The target is a DUF2188 domain-containing protein from a Caulobacteraceae bacterium.

Target sequence: MTRTHYRHVRVEYDAAGGHLHRWTSGTGRFWLMVEPGATDEQIRAEAEAEAIRRARRNIEHNAAVSEVRILPACLGDEDA

Starting nanobody binder, numbered sequentially along its chain: EVQLVESGGGLVQAGGSLRLSCVASGIIDDNGLMAWYRQPPGNERDWVATIYRGRIAYADSVKGRFTVSRDNAKNTLYLQMNSLEPEDTATYYCWDDEYDIWGQGTLVTVSS

Co-folded model of the target and the binder:
Amino acid sequence: MTRTHYRHVRVEYDAAGGHLHRWTSGTGRFWLMVEPGATDEQIRAEAEAEAIRRARRNIEHNAAVSEVRILPACLGDEDA
Amino acid sequence: EVQLVESGGGLVQAGGSLRLSCVASGIIDDNGLMAWYRQPPGNERDWVATIYRGRIAYADSVKGRFTVSRDNAKNTLYLQMNSLEPEDTATYYCWDDEYDIWGQGTLVTVSS
């Protein structure tokens, strides 16, 4: 039987942004759902793109992401 | 500040249907990850369903009976619950991943 269910992926990222006299840095976390057949490279690319969007909303509008980590998933199983 | 408010819960007979709504007050990412959870009386909060962009996942216990949808124009997440069973009795919560916030919950009671 072919699996067609999305997988949950936990992502953690570090980001920083700001100006000469005030620099803000932080760590954020979020979930992704990825295609059943997604490769590690595809998952990392999606995680990096989403981390940038999150950083710019939540840390600074000019924030850059310095690190992205894929964590073990525990939200649900692959069939869910 | 962003808040989530669930509604649509109530008492329904087994085999019946309900539609739950979760309205977000404030700016929320139209493509962000949101989820439905439920807490049966005296039990832990269980995952029910997740929506992320156009991707949807369901817990095995509700698959085929429950449908998640999102109306971004109304900042509303829906849970259509069909073929309800007494085991579906719970307080249902919506959750937003970005802000890590929960609604107050809406009680669903399914009588046999």

Every structure and effect described here is computed, and none comes from a binding measurement.

Problem. Binder Asp97, in CDR3, packs against target Phe30 and Trp31, hydrogen-bonds to the Trp31 backbone and forms a salt bridge with Arg54. How does Asp97Leu affect predicted recognition of the target?

Solution. Predicted recognition suffers, and no reliable pose emerges. Leucine can form neither polar link, which probably explains the loss. The starting design remains the parent sequence, which is replaced only when a variant improves on it.

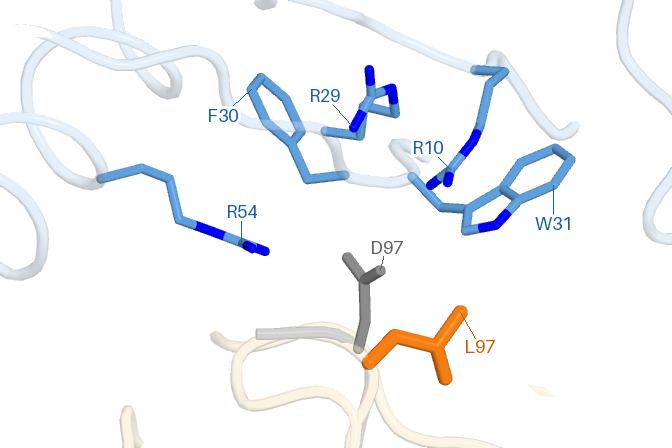
Asp97Leu is overlaid on the parent's pose near target Phe30, Trp31 and Arg54, with the old side chain gray, the new one orange and target residues blue. Each close-up shows one of several predicted models, with close polar atoms joined by dashes; the text follows the consensus of the predictions, so the two can differ.

Problem. Binder Tyr52, in CDR2, rests against target strand residues Leu32 and Met33. Is Tyr52Lys/Asp97Ile a predicted gain, loss or neutral change for binding?

Solution. A predicted loss, with no dependable placement. Position 97 again lacks its carboxylate, which may be explanation enough, so the lysine cannot be judged separately.

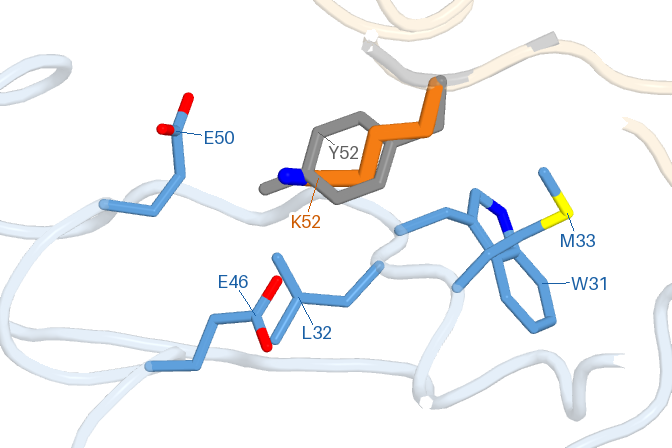
Tyr52Lys is overlaid on the parent's pose near target Leu32, Met33 and Glu46.

Problem. Tyr52Trp/Asp97Trp puts large rings at the same two binder positions along the target strand. Is it expected to enhance, reduce or preserve affinity?

Solution. It reduces predicted affinity, and the pose is uncertain. Extra surface apparently cannot replace the acid's polar links, though either ring might also crowd the interface.

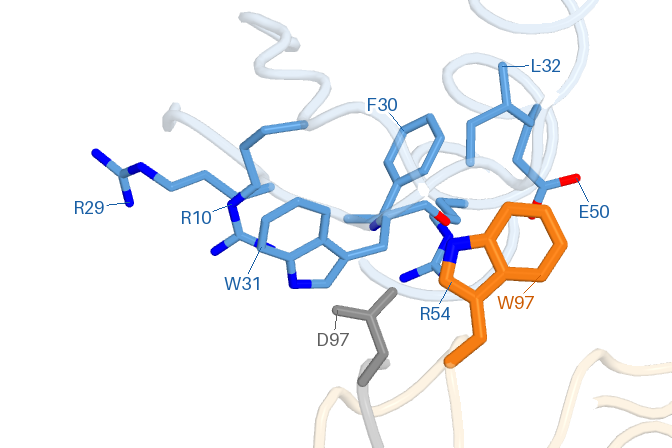
Asp97Trp is shown with target Phe30, Trp31 and Arg54.

Problem. Binder Ile56, in CDR2, only grazes target Tyr6 and Met33, while Tyr52 lies against Leu32 and Met33. How is modelled binding affected by Tyr52Arg/Ile56Leu?

Solution. Negatively, and no convincing complex is predicted. A charge beside hydrophobic strand residues seems a likelier cause than the conservative change at 56, but neither is tested alone.

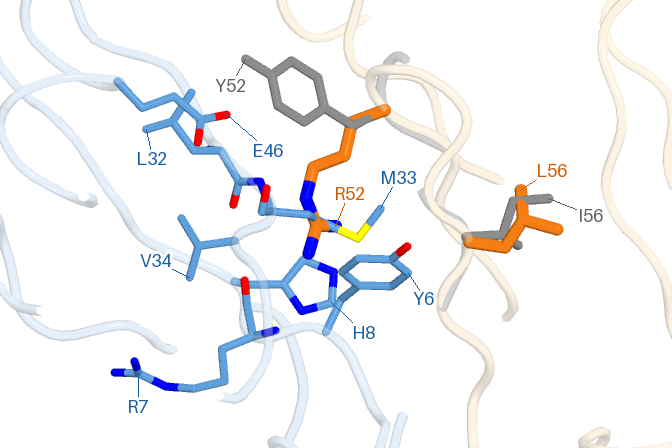
Tyr52Arg/Ile56Leu is overlaid on the parent's pose near target Tyr6, Leu32 and Met33.

Problem. Binder Asn31, in CDR1, has no consistent contact with the target. Is Asn31His/Tyr52Gln, which also replaces the ring on target Leu32 and Met33, likely to strengthen binding?

Solution. Yes, binding is predicted to improve, and this becomes the parent sequence. His31 packs against target Arg53, while Gln52 keeps the tyrosine's packing and adds a hydrogen bond to the target's Met33 backbone. Binder Arg55 gains a salt bridge to target Glu35, although binder Arg53 loses its bridge to Glu50. An amide suits exposed strand backbone, but either substitution could supply the gain.

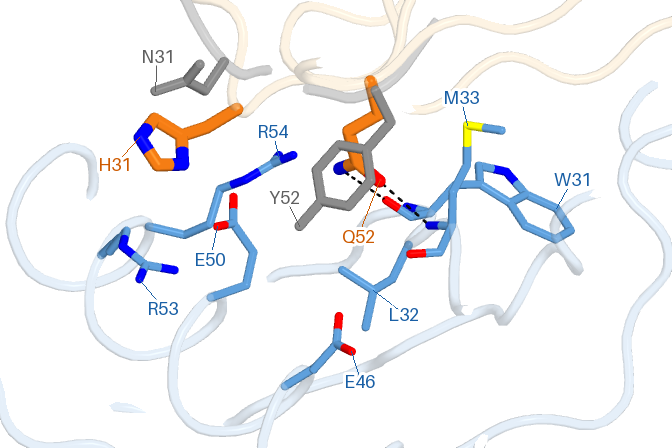
Asn31His/Tyr52Gln is shown with target Leu32, Met33 and Arg53.

Problem. Binder Thr50, in CDR2, hydrogen-bonds to target His8 and packs against His8, Met33 and Leu75, while Ile56 is peripheral. What does Thr50Asn/Ile56His do to predicted recognition?

Solution. It suffers greatly. Asn50 holds His8 but loses Met33 and Leu75, and His56 remains marginal. Binder Leu33 and Trp47 also lose packing on target Trp31 and His8, respectively. Threonine's compact, branched shape may matter beyond its hydrogen bond.

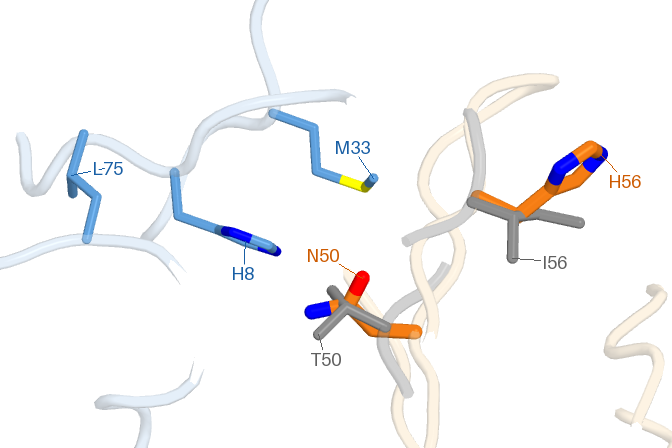
Thr50Asn/Ile56His is shown with target His8, Met33 and Leu75.

Problem. Binder Gln52 combines packing on target Leu32 and Met33 with a backbone hydrogen bond, and Ile56 makes only glancing contact. Label Gln52Met/Ile56Trp as a predicted gain, loss or neutral change.

Solution. A predicted loss. Met52 retains the packing without the hydrogen bond, and Trp56 merely brushes target Thr4, Tyr6 and Met33. Binder Asp97 also loses a salt bridge it has in the parent sequence, to target Arg10. The missing amide is a plausible cause.

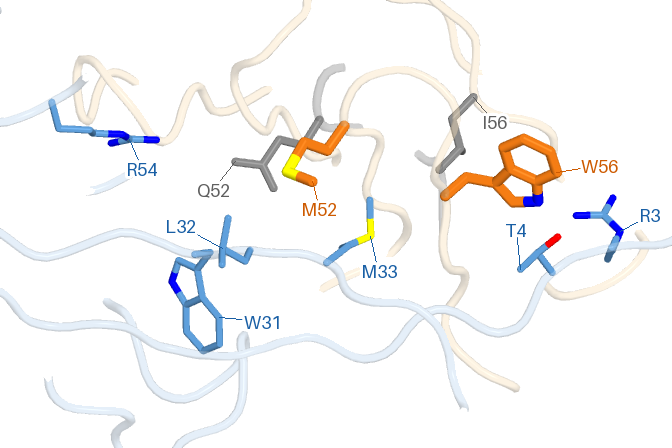
Gln52Met/Ile56Trp is shown with target Thr4, Leu32 and Met33.

Problem. Binder Glu98, in CDR3, lies against target helix residues Arg54 and Arg57, forming a salt bridge with the latter. Categorise Glu98Ser by its expected effect on affinity.

Solution. It enhances predicted affinity and becomes the parent sequence. Ser98 hydrogen-bonds to target Arg54, and binder Asp29 packs against Arg57, though it also approaches the like-charged Glu50. A smaller side chain may let the loops settle against the helix, outweighing the lost salt bridge.

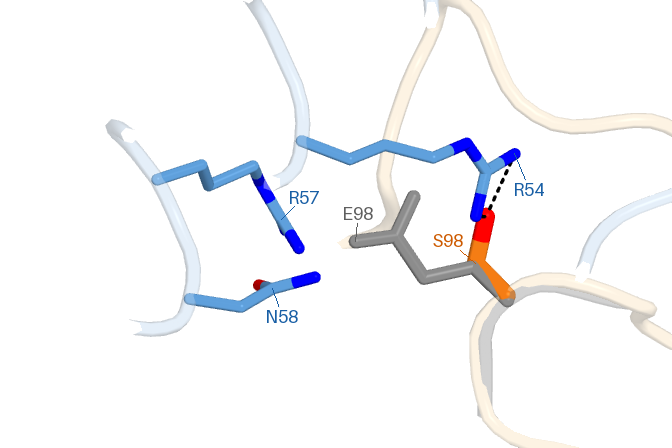
Glu98Ser is shown with target Arg54, Arg57 and Asn58.

Problem. Binder Tyr99, in CDR3, hydrogen-bonds to target Arg57. How does Tyr99Phe, which removes the hydroxyl, affect modelled binding?

Solution. Hardly at all, so the parent sequence keeps tyrosine. Phe99 only skims target Arg57, while binder Asp97 gains a salt bridge to Arg54. The hydrogen bond may be worth little, or the new bridge may compensate.

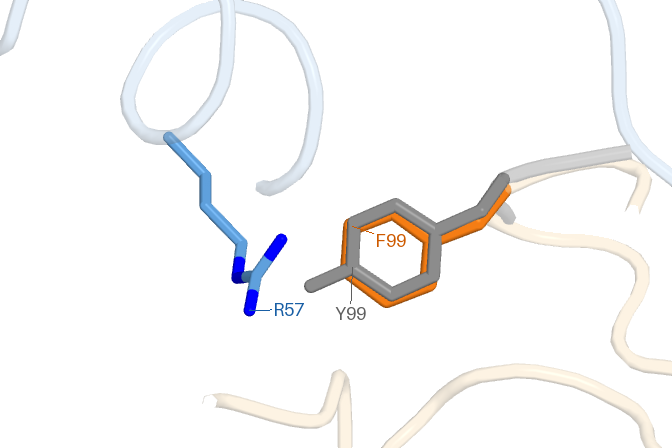
Tyr99Phe is shown with target Arg57.

Problem. Binder Asp29, in CDR1, forms salt bridges with target Arg53 and Arg57 but sits near the acidic Glu50. Asp97 holds target Phe30 and Trp31 and pairs with Arg10. Is Asp29Tyr/Asp97Glu likely to strengthen binding?

Solution. Yes, according to the prediction, and both substitutions are carried forward. Tyr29 hydrogen-bonds to target Glu50 and packs against Arg54 and Arg57, and binder His31 now engages Glu50 too. Glu97 keeps the strand contacts and pairs with Arg54 instead of Arg10. Relieved repulsion and a longer acid may both help, despite losses that include binder Ser98's hydrogen bond and Trp95's packing on target Trp31.

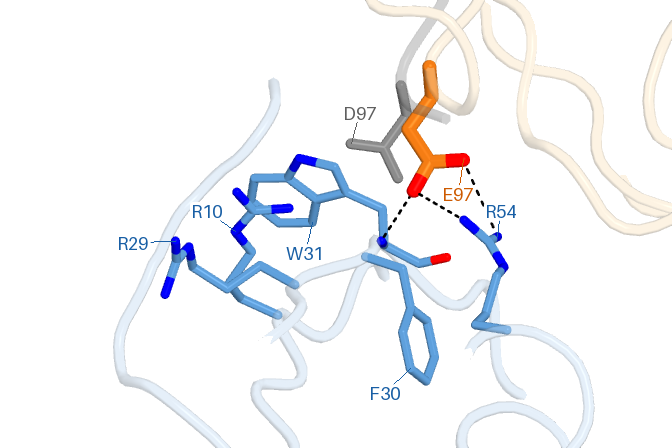
Asp97Glu is shown with target Arg10, Phe30, Trp31 and Arg54.

Problem. Binder Gln52 now hydrogen-bonds to the backbone of target Trp31 and Met33, and Glu97 pairs with Arg54. How does restoring the starting residues, Gln52Tyr/Glu97Asp, change predicted recognition?

Solution. It suffers sharply. Tyr52 packs on the strand and hydrogen-bonds to target Glu46 but loses the backbone bonds, and Asp97 returns to Arg10. Binder His31 loses Glu50 and its hydrogen bond to target Arg53, suggesting that the strand and helix contacts depend on each other.

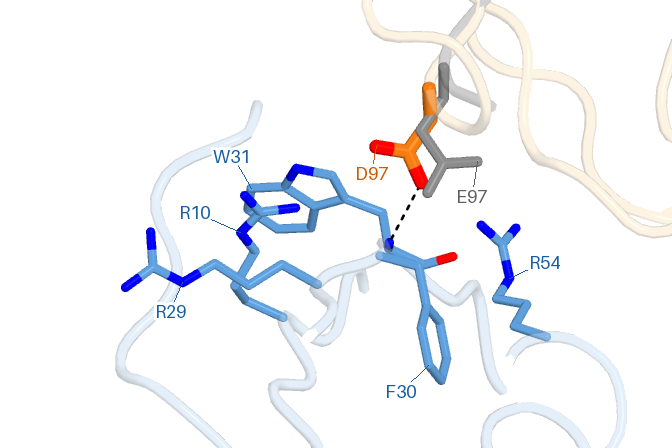
Glu97Asp is shown with target Arg10, Trp31 and Arg54.

Problem. Binder Tyr29 spans target Glu50, Arg54 and Arg57, and Thr50 hydrogen-bonds to His8. Is Tyr29Ala/Thr50Val a gain, loss or neutral change in computed binding?

Solution. A large predicted loss, with no trustworthy pose. Alanine removes the ring, and valine mimics threonine's shape without its hydroxyl. Either could be responsible.

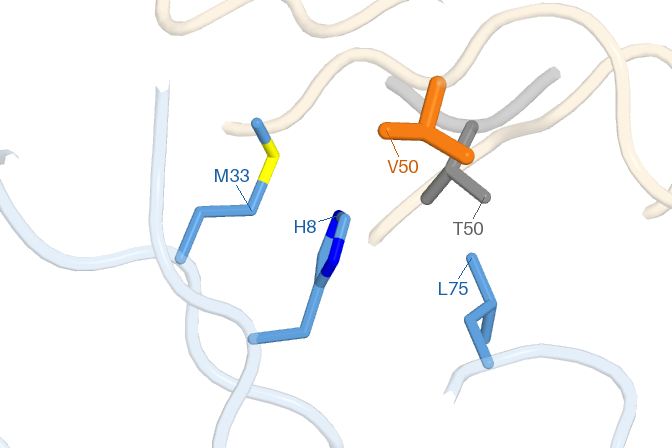
Thr50Val is shown with target His8, Met33 and Leu75.

Problem. Tyr29Thr/Ile56Phe shortens the binder residue lying on the target helix and enlarges the one grazing Tyr6 and Met33. Is it expected to enhance, reduce or preserve affinity?

Solution. It greatly reduces predicted affinity. Thr29 makes no lasting contact, Phe56 stays peripheral, and binder His31 loses target Glu50 and its hydrogen bond to Arg53. Threonine's hydroxyl probably cannot reach the helix.

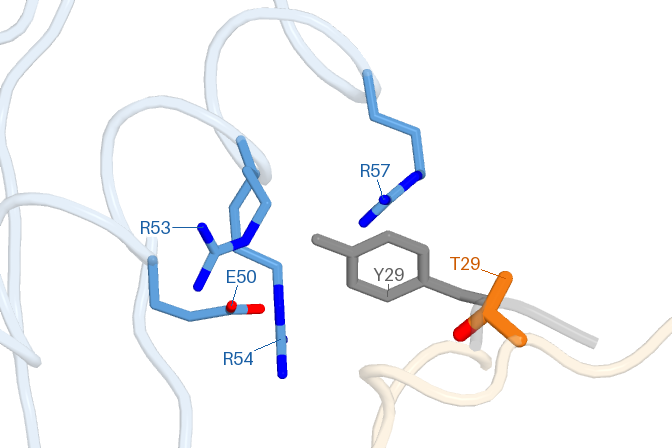
Tyr29Thr is shown with target Glu50, Arg53, Arg54 and Arg57.

Problem. Binder Leu33, in CDR1, nestles against target Met33 and Leu75, while Ile56 lies at the margin. How is modelled binding affected by Leu33Lys/Ile56Leu?

Solution. Very negatively, and the binder cannot be placed with confidence. Putting a charge in a hydrophobic patch is the likelier cause, though Leu56 may contribute.

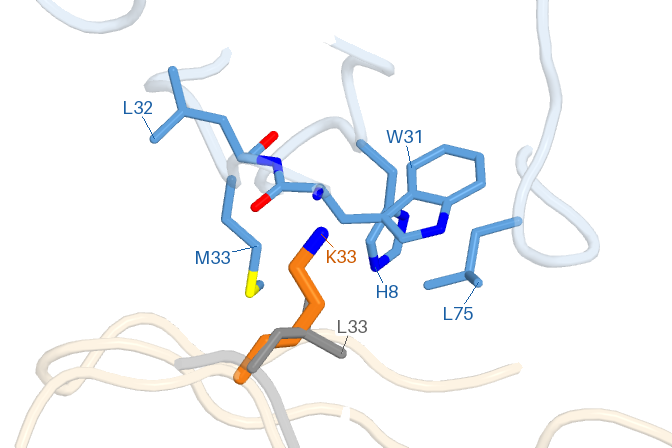
Leu33Lys is overlaid on the parent's pose near target Met33 and Leu75.

Problem. Binder Arg55, in CDR2, packs against target Tyr6 and Met33, hydrogen-bonds to the Met33 backbone and forms salt bridges with Glu35 and Glu46. Is Arg55Tyr likely to strengthen binding?

Solution. No, it is predicted to weaken it severely, leaving no reliable pose. This lone substitution shows that the position matters, probably because a neutral ring cannot pair with the target's acids.

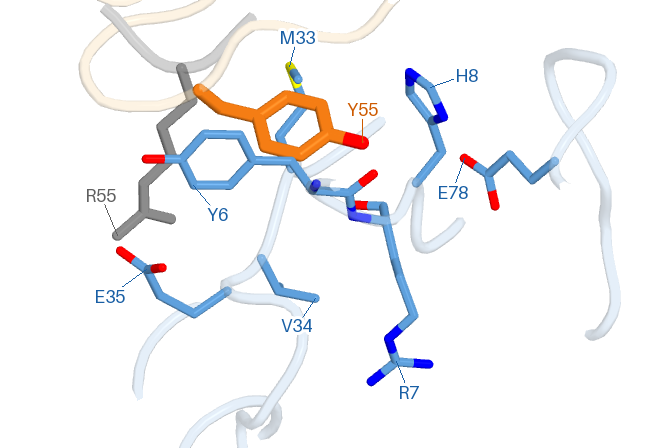
Arg55Tyr is overlaid on the parent's pose near target Tyr6, Met33 and Glu35.

Problem. Binder Gly32, in CDR1, just brushes target Arg54, and Gln52 bonds to the strand backbone. What does Gly32Ile/Gln52Asn do to predicted recognition?

Solution. It suffers badly, and the pose is unresolved. Isoleucine may crowd the loop, or the shorter amide may fall short of the target backbone.

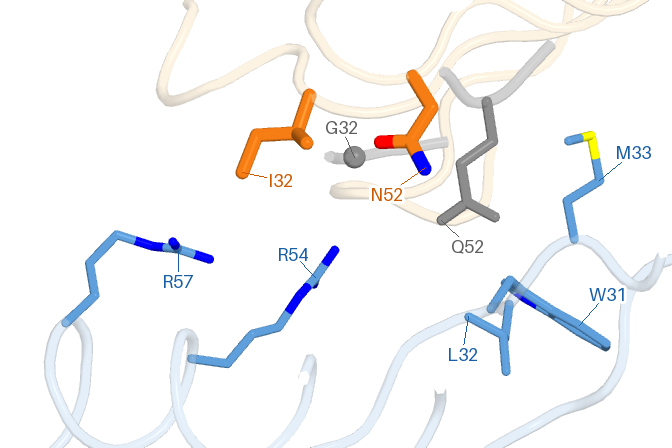
Gly32Ile/Gln52Asn is shown with target Trp31, Met33 and Arg54.

Problem. Binder Tyr29 and His31 both hydrogen-bond to target Glu50, and His31 also bonds to Arg53. Label Tyr29Phe/His31Tyr as a predicted gain, loss or neutral change.

Solution. A large predicted loss. Phe29 scarcely reaches target Arg57, and Tyr31 makes only a backbone hydrogen bond to Arg54. Neither engages Glu50, suggesting that this helix needs well-placed polar groups as well as rings.

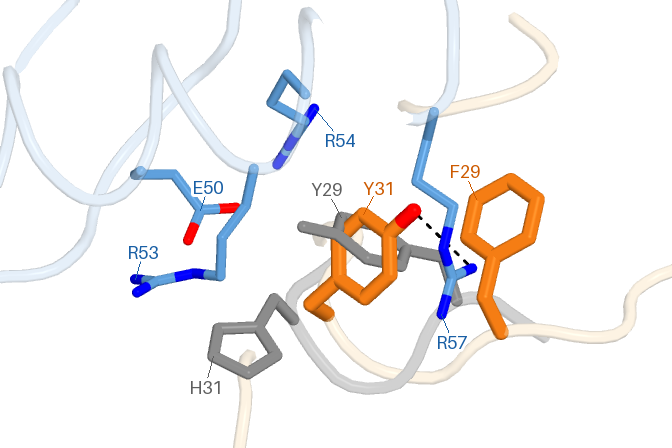
Tyr29Phe/His31Tyr is shown with target Glu50, Arg53, Arg54 and Arg57.

Problem. Gly32Pro/Leu33Asn replaces the binder's glycine near target Arg54 and its leucine on Met33 and Leu75. Categorise its expected effect on affinity.

Solution. It strongly reduces predicted affinity, with no credible pose. Proline may distort CDR1, and asparagine is a poor match for the hydrophobic patch, but their effects cannot be separated.

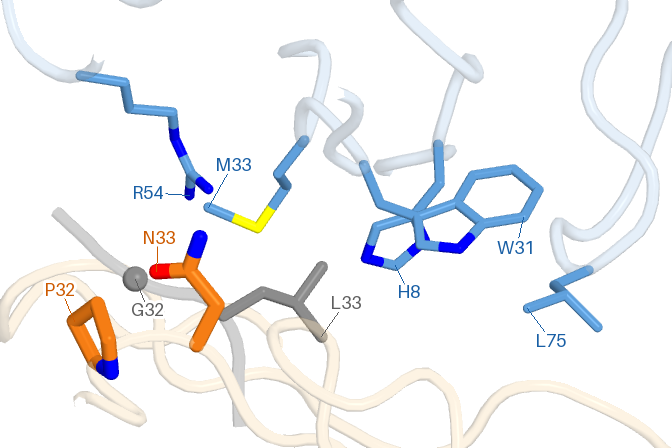
Gly32Pro/Leu33Asn is shown with target Met33, Arg54 and Leu75.

The best design is Asp29Tyr/Asn31His/Tyr52Gln/Asp97Glu/Glu98Ser, which has a confidently modelled interface and far better predicted binding than the start.

Final sequence: EVQLVESGGGLVQAGGSLRLSCVASGIIYDHGLMAWYRQPPGNERDWVATIQRGRIAYADSVKGRFTVSRDNAKNTLYLQMNSLEPEDTATYYCWDESYDIWGQGTLVTVSS

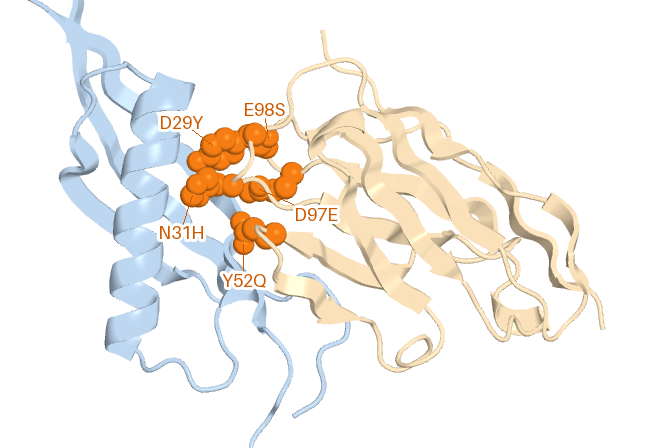
The final complex shows the target in pale blue, the binder in pale orange and side chains that differ from the start as orange spheres.

The predictions favor a binder that grips the target's Phe30 to Met33 strand and its helix together. Along the strand, they favor side chains that hydrogen-bond to backbone: binder Gln52, Arg55, which also pairs with target Glu35 and Glu46, and Glu97, which also pairs with Arg54. On the helix, they favor polar rings at binder positions 29 and 31 to engage target Glu50 and nearby arginines, and serine over glutamate at 98. Binder Leu33 and Thr50, alongside framework Trp47, cover the surface around target His8, Met33 and Leu75.

The predictions disfavor hydrophobic replacements at binder position 97, tyrosine at 55, polar or charged residues at 33, and replacing Gly32 or Thr50, while the hydroxyl at 99 looks dispensable and no variant at 56 helps. Most of these preferences rest on paired substitutions, and only those at 55, 97, 98 and 99 have support from a single change.